# Reading the interface of a minibinder against a CopG family protein

The starting design was a 79-residue minibinder that laid two helices against the helical C-terminal part of its target, a CopG family ribbon-helix-helix protein from Actinomycetota.

Target sequence: MKHRSRRRHTMGDTRTTTIRQDAQQAAELDAVARVDGVSTSEAIRAAIAEHIEKRRRDPAFQERLQRILEEERVVIERLAQ

Starting binder: SESLIEFLFDLLFAFLVLYQAVKNGIDDIEEEVKYGDEEIKVRVDPSLPKKRRKRIVARGYLAVLEMLEEAEEEEEEES

All structures and outcomes here were computed predictions, and none was measured.

On the binder's first helix, Leu12 and Phe13 covered a largely hydrophobic patch around target Ile52, Phe61, Leu65 and Leu69, while Asp10 paired with target Arg56 and Arg57. The second helix followed the target from Gln66 to its last residue, Gln81. Each variant was made from the best design so far, called the reference.

## The polar patch and the loop

The L8F, F9Y, D28E and E72K variant was predicted to engage the target more strongly than the starting design did. On the first helix, Tyr9 kept the old ring's packing against target Gln62 and added hydrogen bonds to Glu63 and Gln66. On the second, Lys72 still hydrogen-bonded to target Gln66 and formed a salt bridge with Glu63, which glutamate could not do.

Binder Phe8 had no steady contact, and Glu28 only grazed the target, much like their predecessors. Better partners for target Glu63 were a plausible explanation, although no swap was isolated. All four were carried forward.

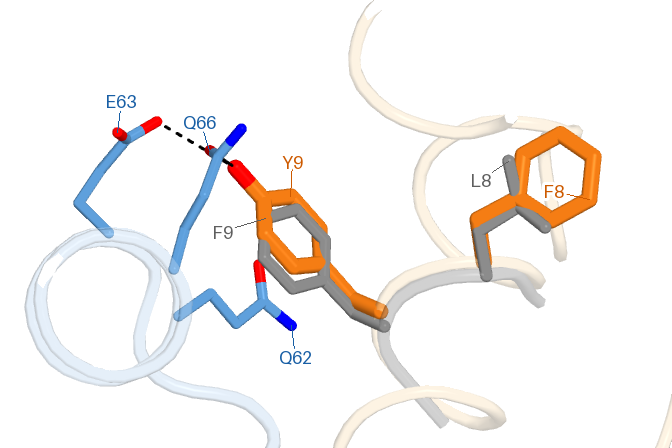
F9Y and L8F with target Gln62, Glu63 and Gln66, showing old side chains in gray, new ones in orange and target residues in blue. Only one of the repeated predictions is pictured each time, with dashes for its possible hydrogen bonds; a bond that most other predictions lack is treated as absent in the text.

With I26V, modelled binding was essentially unaffected. This binder loop residue rested against target Asp13 either way, so isoleucine's extra carbon seemed dispensable. The reference kept Ile26.

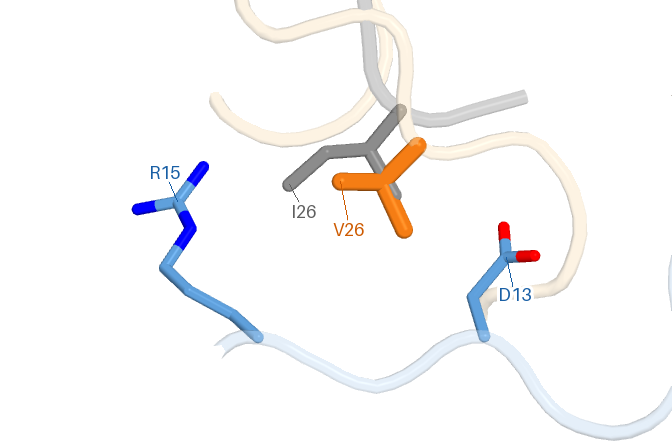
I26V beside target Asp13 and Arg15.

## The hydrophobic patch and its surroundings

The F13D variant showed sharply reduced predicted binding and was dropped. Binder Phe13 had nestled among target Ile52, Arg56, Phe61 and Leu65, and with aspartate there the binder could not be placed reliably. Even with an arginine nearby, a short carboxylate was probably a poor substitute, since it covers little nonpolar surface and is costly to remove from water.

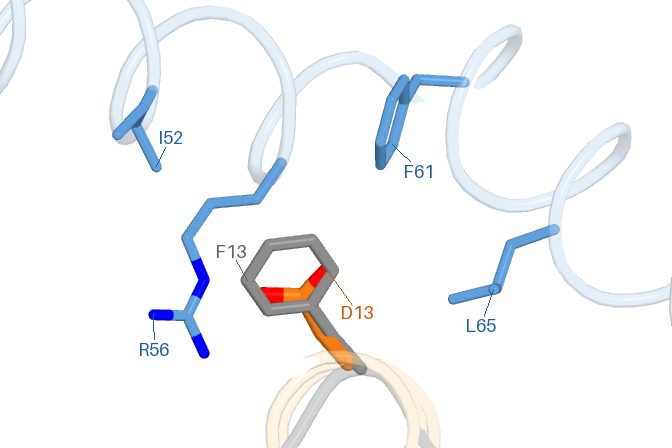
F13D overlaid on the reference pose, with target Ile52, Arg56, Phe61 and Leu65.

The E6S, F13L, R55L and Y61F variant was predicted to engage the target less strongly than the reference did. On the first helix, Leu13 no longer reached target Ile52. Ser6 offered a hydrogen bond to target Arg57, where glutamate had made a salt bridge and also bonded to Gln62.

On the second helix, Leu55 kept target Ala80 but lost Leu79 and Gln81, and nearby Ala58 shifted from target Leu79 and Ala80 to Ile76. Binder Phe61 retained tyrosine's partners. Shorter side chains may have thinned the interface in several places, and none of the swaps was kept.

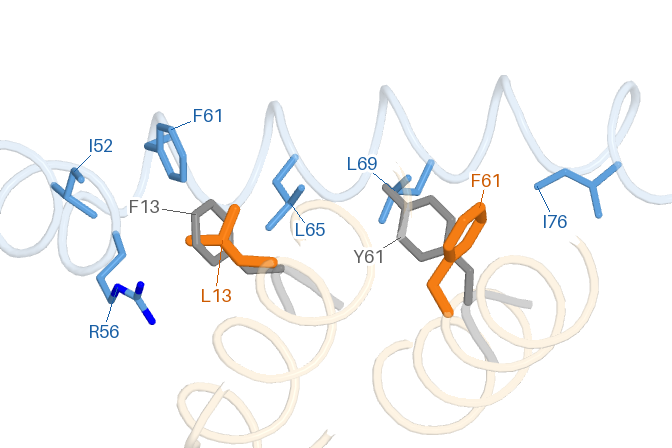
F13L and Y61F with target Ile52, Arg56, Phe61, Leu65, Leu69 and Ile76.

When D10Q, E31Q, L65D and L68Y came together, computed binding suffered. Binder Leu65, on the second helix, had lain against target Gln66 and Leu69, and aspartate traded that packing for a salt bridge to Arg73. Binder Gln10 hydrogen-bonded to target Arg56 in place of the earlier salt bridges, and binder Tyr9 lost its hydrogen bonds. The swaps at 31 and 68 kept the same partners. Putting charge beside a target leucine may have cost more than the new pairing returned, but the causes could not be separated. The reference stood.

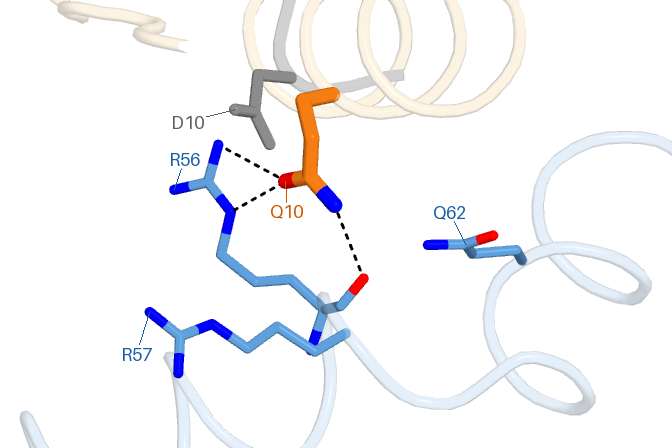
D10Q with target Arg56, Arg57 and Gln62.

The L12A, R55H, R59K and L68E variant showed greatly reduced binding in the prediction and was discarded. In the reference, binder Leu12 covered target Leu65 and Leu69, the two arginines held the target's C-terminal end, and Leu68 met target Gln66. No dependable arrangement emerged for the variant, perhaps because widely spaced supports were disturbed at once.

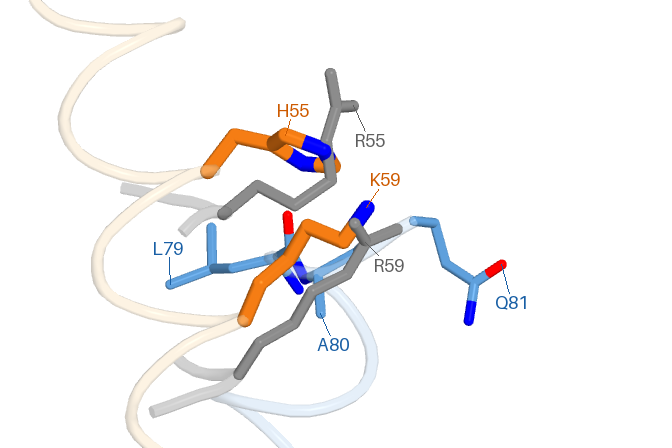
R55H and R59K with target Leu79, Ala80 and Gln81.

The E2L variant was expected to engage the target about as strongly as the reference did. Neither side chain made steady contact from the binder's N-terminal loop, so the added hydrophobic surface apparently had nothing to cover. Glu2 stayed.

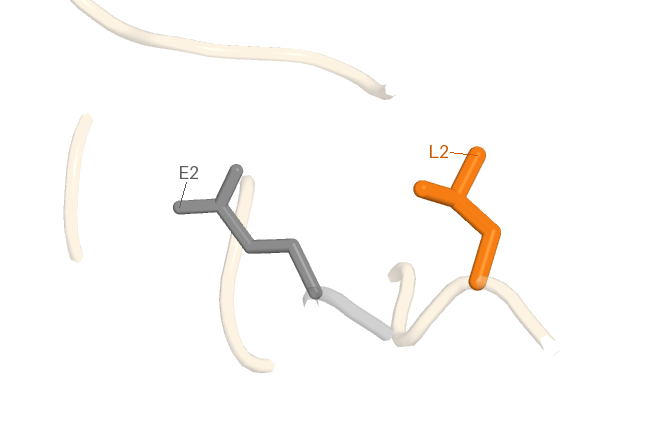
E2L with the old binder overlaid on the new pose and no target residue close enough to draw.

With F13K, E31D, L65I and L68P, predicted binding suffered badly. The variant had no trustworthy pose from which to read new contacts. Lysine put a charge where binder Phe13 had met the hydrophobic patch, and proline could have distorted the second helix where Leu68 had touched target Gln66. Either was a reasonable suspect, though the milder swaps could not be cleared. All were left behind.

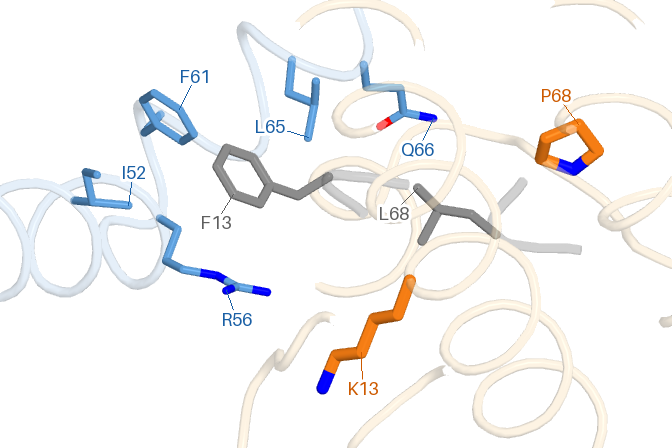
F13K and L68P overlaid on the reference pose, with target Ile52, Arg56, Phe61, Leu65 and Gln66.

## Along the second helix

The Y61I variant showed improved predicted binding and became the reference. Like tyrosine, binder Ile61 sat against target Leu69 and Ile76, while binder Leu12 gained contact with target Gln66. Because position 61 kept its partners, the benefit may have come from shape, with a compact aliphatic group fitting them better than a bulky phenol.

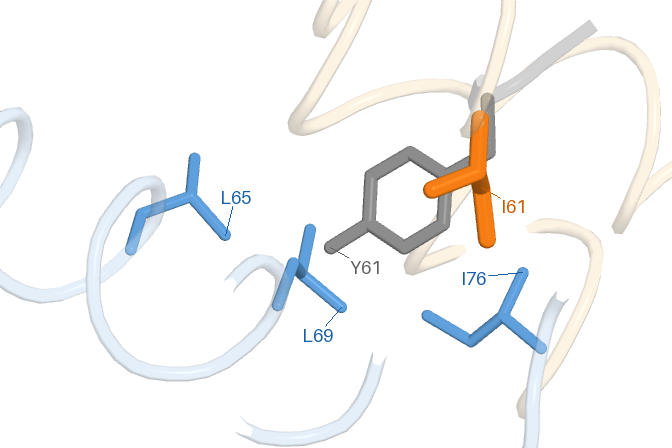
Y61I with target Leu65, Leu69 and Ile76.

The K50R variant engaged the target about as strongly as the reference did in the prediction. This swap, early in the second helix, preserved the charge at a position with no steady target contact before or after. It was not adopted.

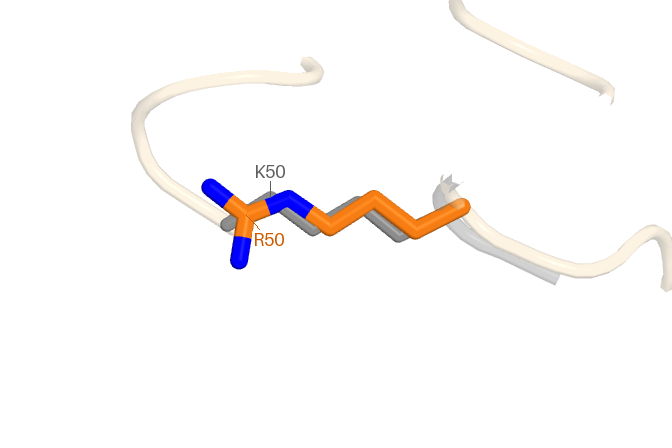
K50R, with no target residue near enough to show.

For E31A with L62F, modelled binding suffered, and the pair was dropped. Binder Leu62 had packed against target Ile76 and Glu77, and phenylalanine kept both while also reaching Arg73. On the binder's strand, Ala31 lost glutamate's glancing contact with target Arg56. The ring may have fitted awkwardly, or the lost charge may have mattered, but the contacts did not settle it.

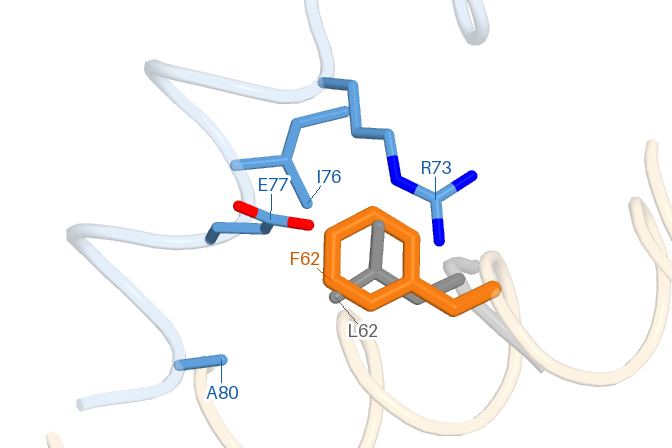
L62F with target Arg73, Ile76, Glu77 and Ala80.

## The rim around the first helix

The I29L variant showed essentially unchanged computed binding. Both isomers sat in a binder loop without a lasting target contact, and the reference stayed as it was.

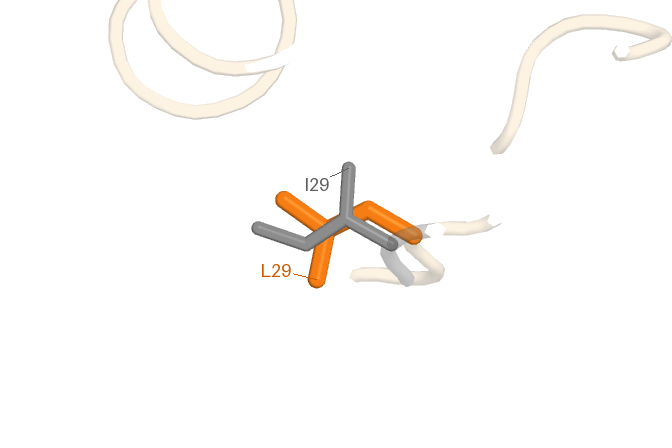
I29L, with no target residue within drawing distance.

The D10G variant was predicted to engage the target about as strongly as the reference did. Glycine gave up the salt bridges to target Arg56 and Arg57, and binder Phe13 slipped off target Ile52. However, binder Glu31 formed its own salt bridge with Arg56, which may have compensated. Asp10 was retained, though its pairings appeared replaceable.

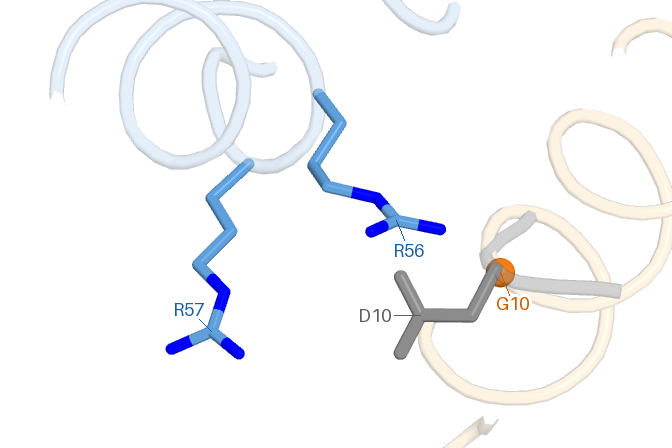
D10G with target Arg56 and Arg57.

With Y19A and I29L together, predicted binding improved, and both entered the reference. Tyr19, on the first helix, had touched target Leu79, whereas Ala19 had no steady partner and position 29 still had none. Since I29L alone had made little difference, Y19A was the likelier contributor, alone or in combination. The contacts did not explain why removing the ring would help.

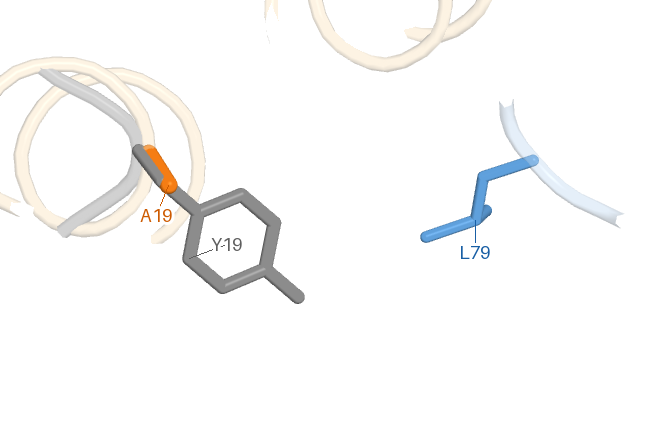
Y19A beside target Leu79.

## The target's C-terminal end

The N24W and R59Y variant showed reduced modelled binding and was not kept. On the first helix, Trp24 leaned on target Arg15, which asparagine had only brushed. Binder Tyr59 still packed against target Ala80 but lacked arginine's hydrogen bond to its backbone. That loss may have outweighed the added packing, although neither swap was tested alone.

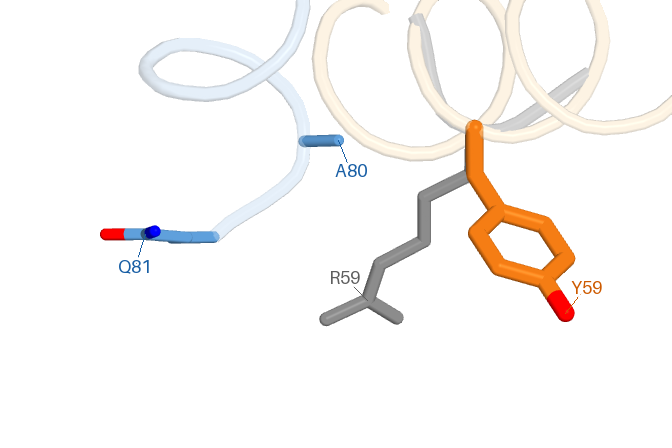
R59Y with target Ala80 and Gln81.

The R55K, A58S, R59K and L65I variant was predicted to engage the target less strongly than the reference did. The lysines preserved charge but lost the arginines' hydrogen bonds to the backbone of target Gln81 and Ala80, and Lys55 also let go of target Leu79. Binder Ser58 brought a hydroxyl to alanine's nonpolar partners, while Ile65 kept target Leu69 but lost Glu70. Arginine's reach and hydrogen-bonding geometry may therefore have mattered beyond its charge, though the other swaps could have contributed. The reference was unchanged.

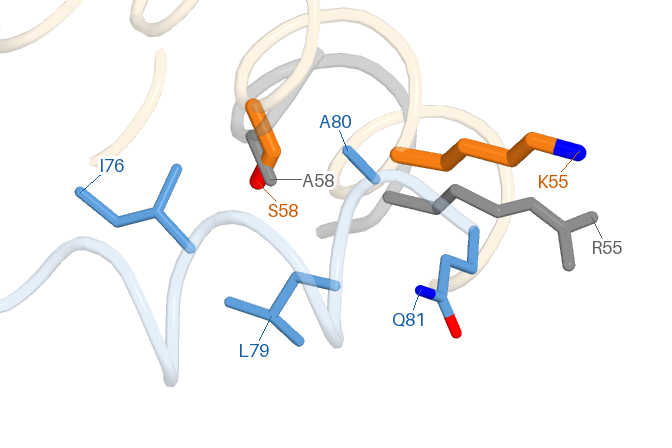
R55K and A58S with target Ile76, Leu79, Ala80 and Gln81.

## The interface as a whole

The best design carried L8F, F9Y, Y19A, D28E, I29L, Y61I and E72K. It had a confidently modelled interface and was predicted to bind far better than the start.

Final binder: SESLIEFFYDLLFAFLVLAQAVKNGIDELEEEVKYGDEEIKVRVDPSLPKKRRKRIVARGILAVLEMLEEAKEEEEEES

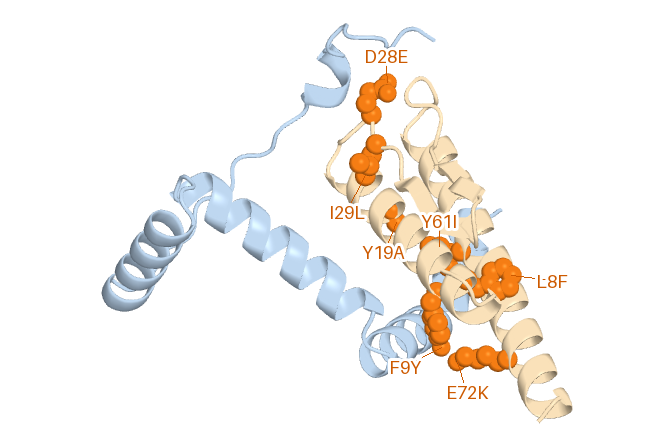
The final complex, with the target in pale blue, the binder in pale orange and side chains that differ from the start as orange spheres.

The predictions favored a hydrophobic center, with binder Phe13 in the patch around target Phe61 and Leu12 alongside it. On the second helix, binder Ala58, Ile61, Leu62 and Leu65 supplied an aliphatic face for the stretch from target Leu69 to Ala80. Single swaps supported Phe13 over aspartate and Ile61 over tyrosine, while the other preferences rested on contacts and grouped swaps.

At the edges, the favored design offered Tyr9 and Lys72 to target Glu63 and Gln66, and Arg55 and Arg59 to the target's C-terminal backbone. A small residue appeared to suit binder position 19, and positions 2, 10, 26, 29 and 50 tolerated the single swaps tried. The predictions argued most clearly against charge at binder position 13 and, more tentatively, against shrinking Leu12, enlarging Leu62, charging Leu65, replacing Arg55 or Arg59, or putting proline in the second helix.